The target is a DUF3244 domain-containing protein from Bacteroidota. Its binding site spans a helical stretch, a glycine-rich loop and several beta strands, and the binder is a 65-residue miniprotein.

Target sequence: MKRTTLICITLILAAFALNAQDQQELVSDCALSIGGRTTYLKDFVIKLPEATSKDNIPVRKENIYLMKKQSYLFTQCNAEDSQGELLIELYDANKIITSSVNKRNGKVYSSVEFSCNKTGLYTIWYTFKDGKKGTGVGIVSLLK

Starting binder: QPPFFFLFLLLLLWRRRNRRRRVRRSNREIARVDGNGNLLAEIPAYADDEAARRERLEQYRRARA

Predicted structure:
């Protein structure tokens, strides 16, 4: 293999590795921001486009199995250059359980601590506030 | 051509350092909710503990390995 070809392949591989590391750095930075005694369970890197209309806000849905008598912490972090603010809604089947947005005053929480009372499969709906384009990280932790 | 290779490596290292703290998570309160979704309390962010932070990062690495 020619030296020039090997050098080009090495640089291309390094570029791909750097891009993957950038996403991992976003997740680890978000995880580092979570205080207290928590056990990491899952993370999701969320990238969503700008909504084409107010009636069609892009959403990413992720399933997670939760156990009763356990407390979970849902944390949302935005990439620094994200236009939108990452939000969640937690669903039990078709029933919304809670949201990171307080409906009474519009306040957005970056963390929601959920005391699970029913073991089962739940769905997390990730959106960006007002349908804006965004990049963010959702982390699910177990409280000790 | 060693100078370009070293410059490329330096740019990679510099980019890594600069992007490490590239998330926004304000000092917003934690919403504590019960199993039915009722808001029980708004509590301040949990205290930052270096040992707990280090353990969390290690748990993340193990889960993704």
């Amino acid at each position: 293999m020619k030296r020039t070809t090997l050098i080009c392949i090495t640089l291309i591989l390094a570029a791909f590795a750097l891009n993957a590391q950038d996403q991992q750095e976003l997740v680890s930075d978000c995880a580092l921001s979570i205080g207290g005694r928590t056990t990491y369970l899952k993370d999701f890197v969320i990238k969503l486009p700008e909504a084409t209309s107010k009636d069609n806000i892009p959403v990413r849905k992720e399933n997670i199995y939760l156990m009763k008598k356990q407390s979970y912490l849902f944390t949302q972090c935005n990439a620094e250059d994200s236009q939108g603010e990452l939000l969640i809604e937690l669903y039990d089947a078709n029933k919304i359980i809670t949201s990171s947005v307080n409906k009474r005053n519009g306040k957005v929480y970056s963390s929601v601590e959920f005391s699970c009372n029913k073991t089962g499969l739940y769905t997390i709906w990730y959106t960006f506030k007002d349908g804006k384009k965004g990049t963010g990280v959702g982390i699910v932790s177990l409280l000790k | 051509q060693p100078p370009f290779f070293f410059l490329f490596l330096l740019l990679l290292l510099w980019r890594r350092r600069n992007r490490r703290r590239r998330v926004r998570r304000s000092n917003r309160e934690i919403a504590r909710v019960d199993g039915n979704g009722n808001l029980l309390a708004e509590i301040p962010a949990y205290a930052d503990d270096e040992a707990a932070r280090r353990e969390r990062l290690e748990q993340y690495r193990r889960a993704r390995a």

At the start, the binder's first strand pairs with target residues 111–115. An arginine-rich binder loop runs along target residues 75–82, and the binder's second helix lies across target L32 and Y40. Each step makes a few substitutions in the template, the best design so far. All structures and binding effects here come from computation, and none has been measured.

What happens when the starting binder receives I30S, G35S and R53F? The combination is predicted to be severely damaging, leaving no reliable binding arrangement. Binder I30 had rested against target S111 and R53 against target L32, while binder G35 made a backbone hydrogen bond with target S115. Serine may suit that turn less well than flexible glycine, but any of the three could be responsible.

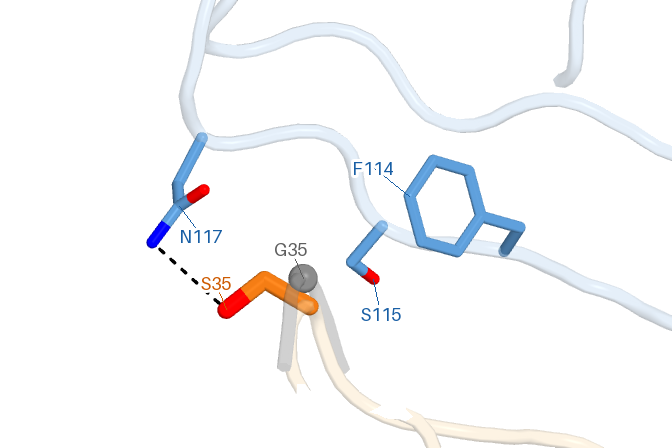
Binder G35S near target F114, S115 and N117, with the old side chain gray, the new one orange and target residues blue. Only one of the repeated predictions is pictured each time, with dashes for its possible hydrogen bonds; a bond that most other predictions lack is treated as absent in the text.

How do F8L, R19A and D34Q fare? The modelled interface is essentially unchanged, and the template stays. Binder position 8 loses its contact with target L11, while positions 19 and 34 only grazed the target to begin with. These side chains appear to contribute little.

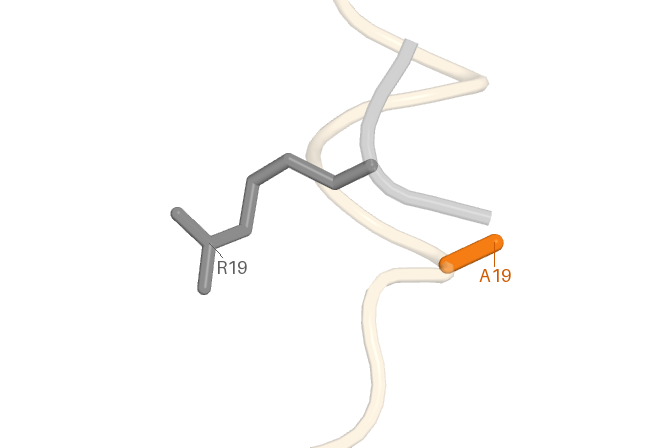
Binder R19A, with the old binder laid onto the new pose and no target residue close enough to draw.

What about R28E, R32P and R64H? They are computed to be strongly unfavorable, and the binder's placement becomes uncertain. Binder R32 and R64 had formed salt bridges with target E113 and D43, while R28 was peripheral. Proline is a plausible culprit, since it lacks a backbone NH and tends to distort a strand.

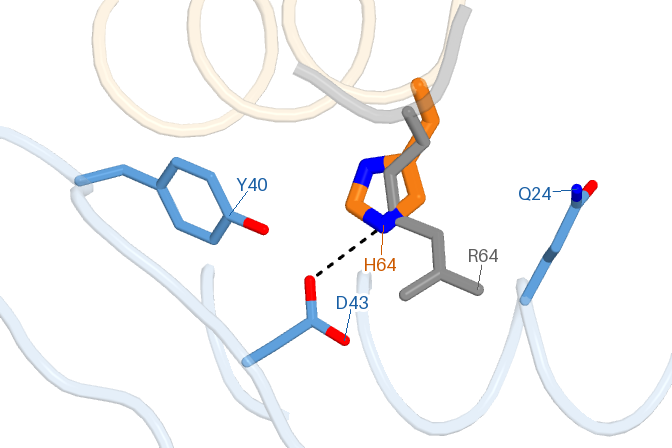
Binder R64H beside target Q24, Y40 and D43.

Where do R22Q, R32A and Y46I lead? The modelled interface deteriorates, again without a dependable pose. Binder R22 had bonded to target E80 through its backbone, which glutamine could also do. Binder R32 and Y46, however, both used their side chains to engage target E113, and neither alanine nor isoleucine can supply those polar interactions.

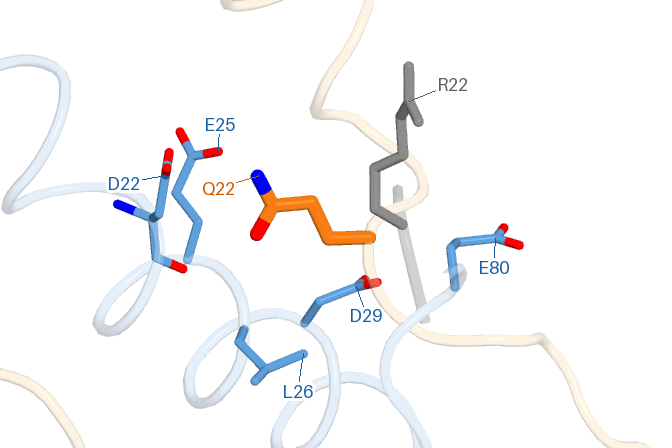
Binder R22Q near target D22, E25, L26, D29 and E80.

What does pairing R56K with R64H do? It is predicted to be advantageous, and this design becomes the template. Binder R56 had bonded to the backbone of target A31, I34 and G36, whereas lysine touches target A31 and bonds to target G35. Binder H64 replaces the salt bridge with hydrogen bonds to target Y40 and D43. Farther away, binder R21 gains contacts with target D22 and E25, so the benefit may not be purely local.

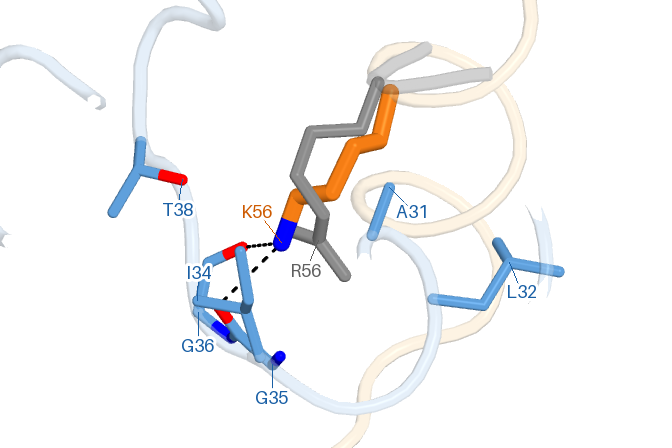
Binder R56K beside target A31, I34, G35 and G36.

How does this template respond to L12Y and K56Y? The pair is predicted to be tolerated, with no real gain, and is not kept. Binder Y12 makes no lasting contact. Y56 reaches target V27, A31, I34, Y40 and I139 and bonds to target D43, but the binder shifts and its R21 loses contacts. The gains and losses seem to cancel.

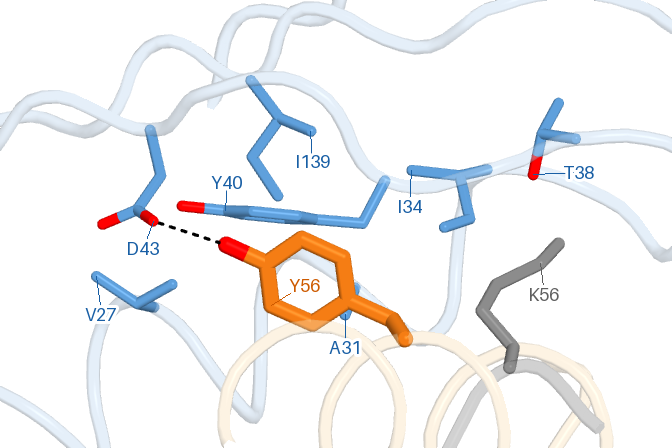
Binder K56Y among target V27, A31, I34, Y40, D43 and I139.

What follows from A47G and K56R? The result is computed to be unfavorable. Binder G47 keeps the backbone bond with target G36, and arginine recovers its original hydrogen bonds, yet binder R21 loses contacts. Either lysine suits this arrangement better or glycine loosens the loop.

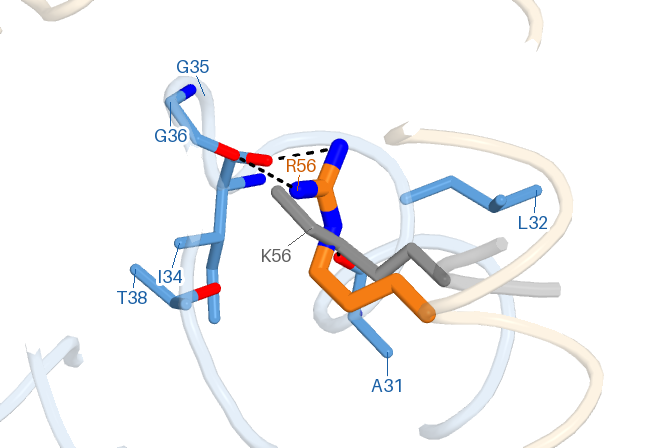
Binder K56R beside target A31, I34, G35 and G36.

What is the effect of A52I and A63L? The modelled interface improves, and both enter the template. Binder I52 settles against target G35 and G36, where alanine hardly reached, and L63 keeps the contact with target Y40. Exposed glycine backbone and an aromatic ring both offer surfaces that larger nonpolar side chains can cover, which may explain the gain.

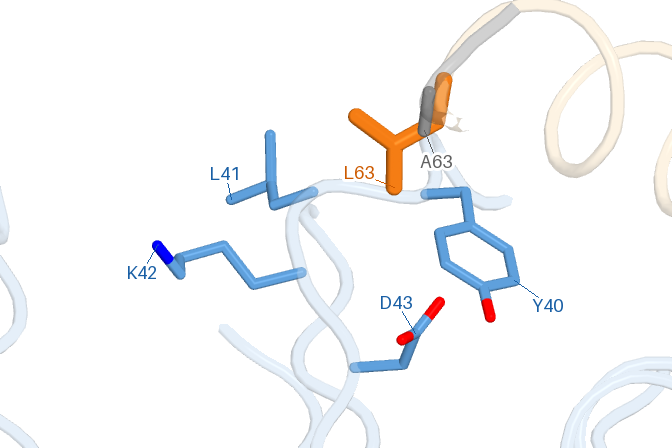
Binder A63L beside target Y40, L41, K42 and D43.

How do R25Q and K56N compare? They are predicted to be damaging. Binder R25 had hydrogen-bonded to target S33, S110 and S111, and of these glutamine keeps only S33, while adding a bond to target Q76. Binder N56 trades bonds to target G36 and T38 for one to target I34. Both replacements are shorter and uncharged, and may bridge these gaps less well.

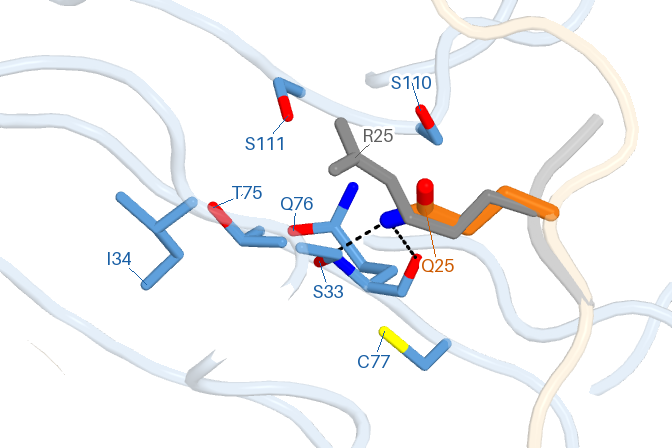
Binder R25Q near target S33, Q76, C77, S110 and S111.

What comes of A47P, D48V and Y60V? The trio is computed to be favorable and is carried forward. Binder P47 preserves the backbone bond with target G36 and may stiffen the loop. V48 adds a contact with target G35 that aspartate lacked. Binder V60 gives up target V27 and S28 but still meets target Y40, so a large ring seems unnecessary there.

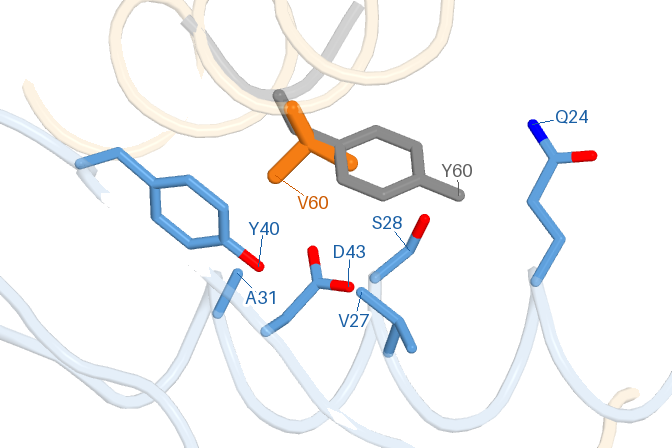
Binder Y60V near target V27, S28 and Y40.

What if R25Q is combined with I52S? The modelled interface deteriorates. Binder Q25 loses the hydrogen bonds to target S33, S110 and S111, and the small, polar S52 only brushes target G36. Two separate patches thin out at once, so their shares of the cost are unclear.

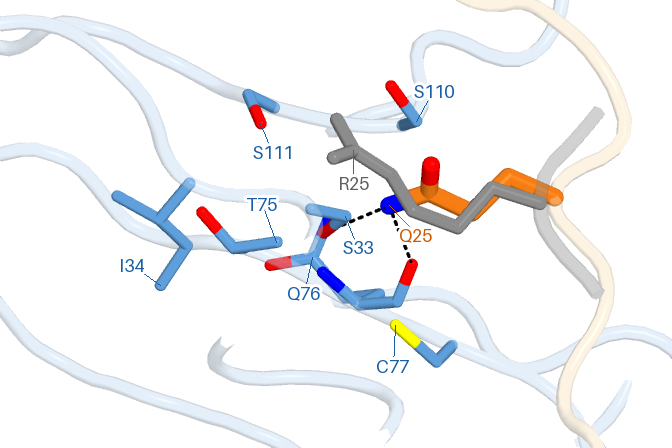
Binder R25Q near target S33, T75, C77, S110 and S111.

How do R53E and R61F turn out? They are predicted to be highly damaging. Binder E53 still touches target L32, and position 61 has no persistent contact before or after. Binder R21 loses contacts at a distance, but the local contacts do not explain so large a drop.

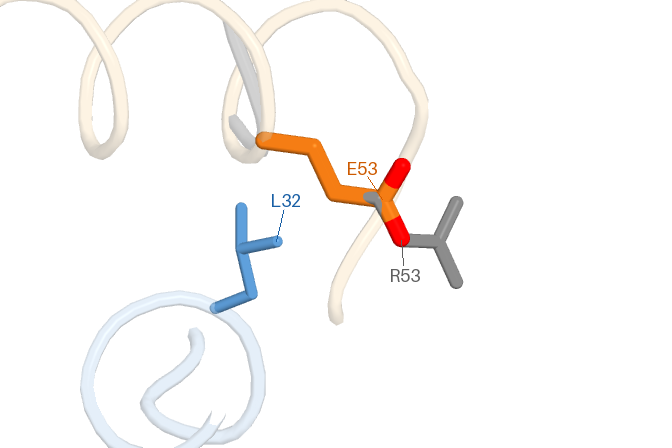
Binder R53E beside target L32.

And R25Q together with N27T? This pairing is computed to be unfavorable. Glutamine again gives up the arginine's hydrogen bonds, while binder T27 loses the bond to target V108 and part of the link to target S110. R25Q has now accompanied a decline with three different partners, which suggests that arginine's reach and multiple donors matter here.

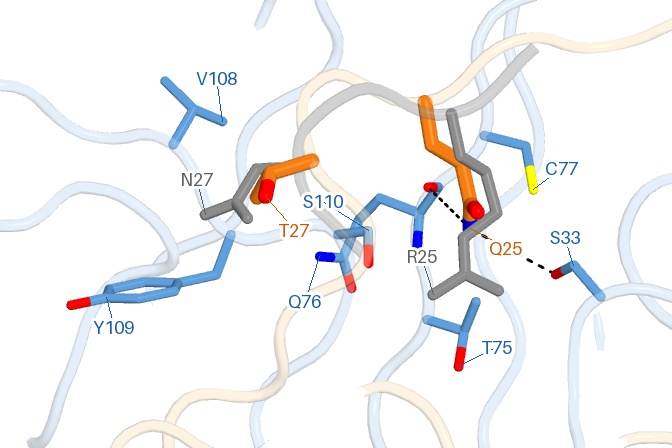
Binder R25Q and N27T near target S33, C77, V108 and S110.

What do R17Q, E42D and E55R bring? The modelled interface gets worse. Binder position 17 is marginal, and D42 retains the interactions with target K107 and Y109. The clearest loss is binder E55's salt bridge with target R37, where the substitution puts a positive charge near another.

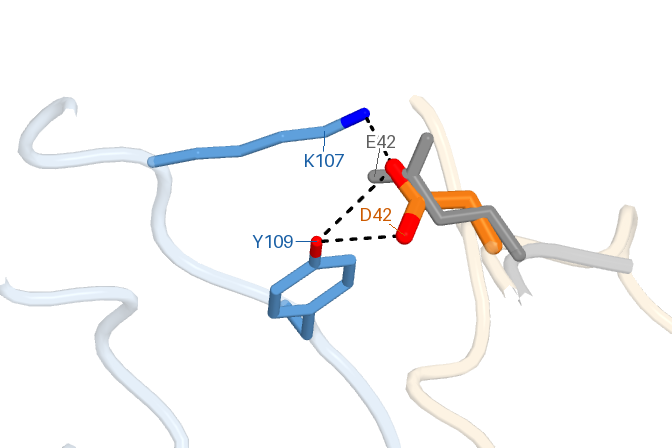
Binder E42D beside target K107 and Y109.

How does the template take V23Y, N27I and H64F? The set is computed to be very unfavorable. Binder V23 had nestled among target L26, D29, C30, C77 and N78, and the bulkier tyrosine loses C30 and N78. Binder I27 and F64 lack polar side chains, and the hydrogen bonds to target V108 and D43 disappear.

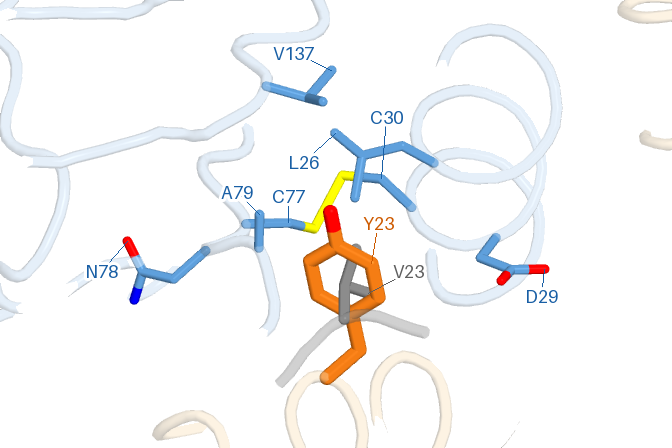
Binder V23Y among target L26, D29, C30, C77 and N78.

What about R24P, N36Q and E55D? They are predicted to be damaging. Binder P24 loses the backbone pairing with target N78 and the bonds to target E80 and S82. Binder Q36 no longer bonds to target N117. D55 keeps its negative charge but loses the salt bridge to target R37, perhaps because it is too short.

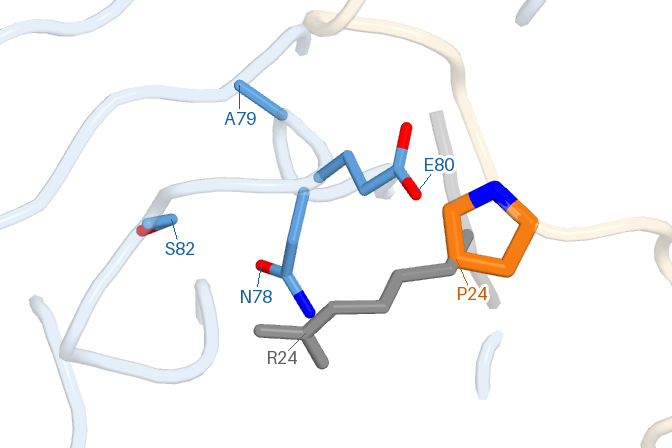
Binder R24P beside target N78, A79, E80 and S82.

What happens with R19K and V23Y? The modelled interface deteriorates. Binder position 19 had scarcely any contact to lose, whereas Y23 keeps only target D29 from valine's cluster of neighbors. This second decline with tyrosine suggests that the space suits a compact side chain.

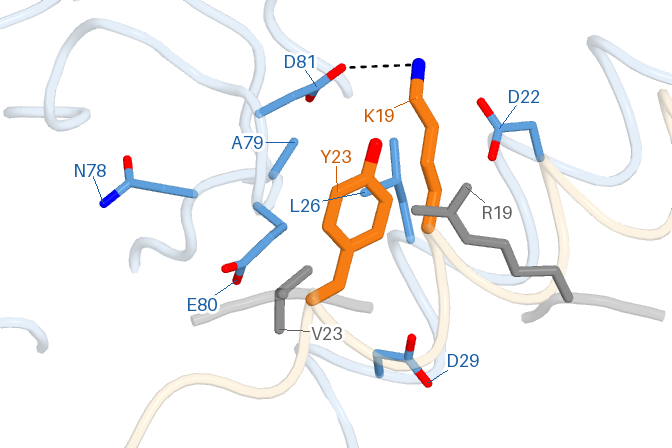
Binder V23Y and R19K near target D22, L26, D29 and N78.

Where do R20K and E55Q leave the design? They are computed to be unfavorable. Binder R20 was only on the fringe of target E25. Q55 has glutamate's length without its charge, and the salt bridge to target R37 disappears, as it did with arginine and aspartate. Length and charge both seem to count.

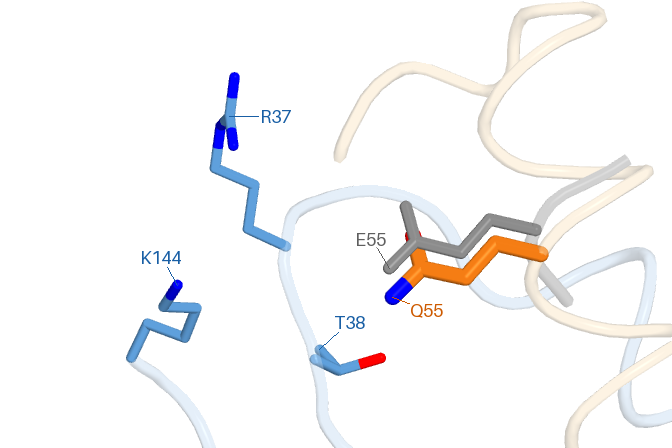
Binder E55Q near target R37, T38 and K144.

What is the outcome of R21Y and L63D? The predicted damage is large. Binder R21 had formed salt bridges with target D22 and D81, which tyrosine cannot make. Binder D63 bonds to target Y40 but loses the contact with target K42, and it places an acid near target D43. Either substitution could plausibly hurt.

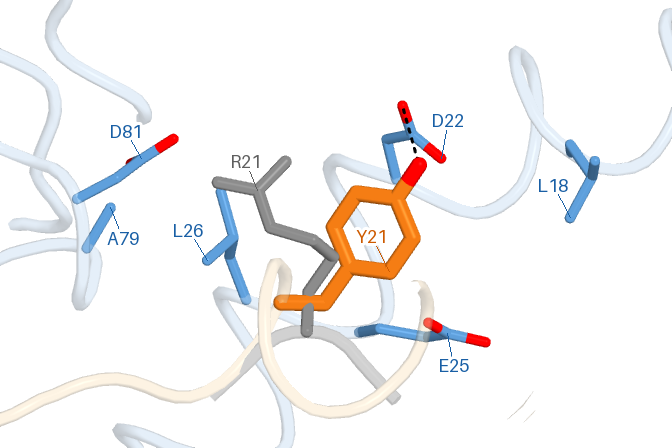
Binder R21Y near target D22, E25, L26 and D81.

The best design overall carries A47P, D48V, A52I, R56K, Y60V, A63L and R64H. It is predicted to be far better than the start, with a confidently modelled interface.

Final binder: QPPFFFLFLLLLLWRRRNRRRRVRRSNREIARVDGNGNLLAEIPAYPVDEAIRREKLEQVRRLHA

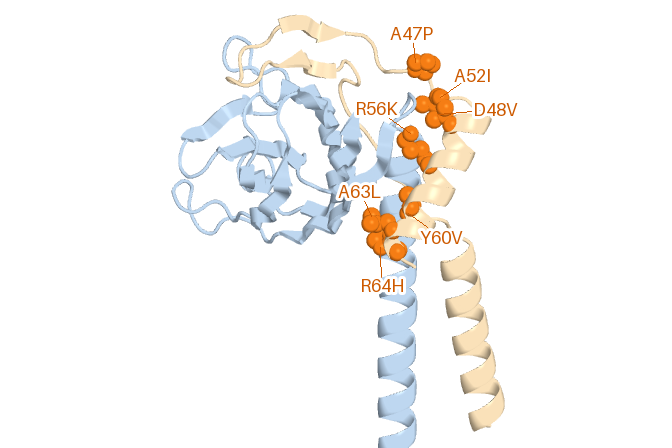
The final complex, with the target pale blue, the binder pale orange and side chains that differ from the start as orange spheres.

So what does this target want? Substitutions came in groups, so single-residue preferences remain inferences. The predictions favor an intact binder strand, with A31 and V33 pairing along target S111–S115 and binder R32 and Y46 engaging target E113. In the preceding loop, they favor arginine at 21 for target D22 and D81, compact valine at 23, and R24, R25 and N27 for their hydrogen bonds.

In and just before the second helix, they favor proline at binder position 47, nonpolar side chains at 48 and 52 over the target's glycines, and aliphatic ones at 60 and 63 against target Y40. Glutamate at 55 suits target R37, lysine at 56 suits target I34 and T38, and histidine at 64 suits target D43. The predictions argue against proline at binder positions 24 and 32, tyrosine at 23, glutamine at 25, and giving up the salt bridges at 21 and 55.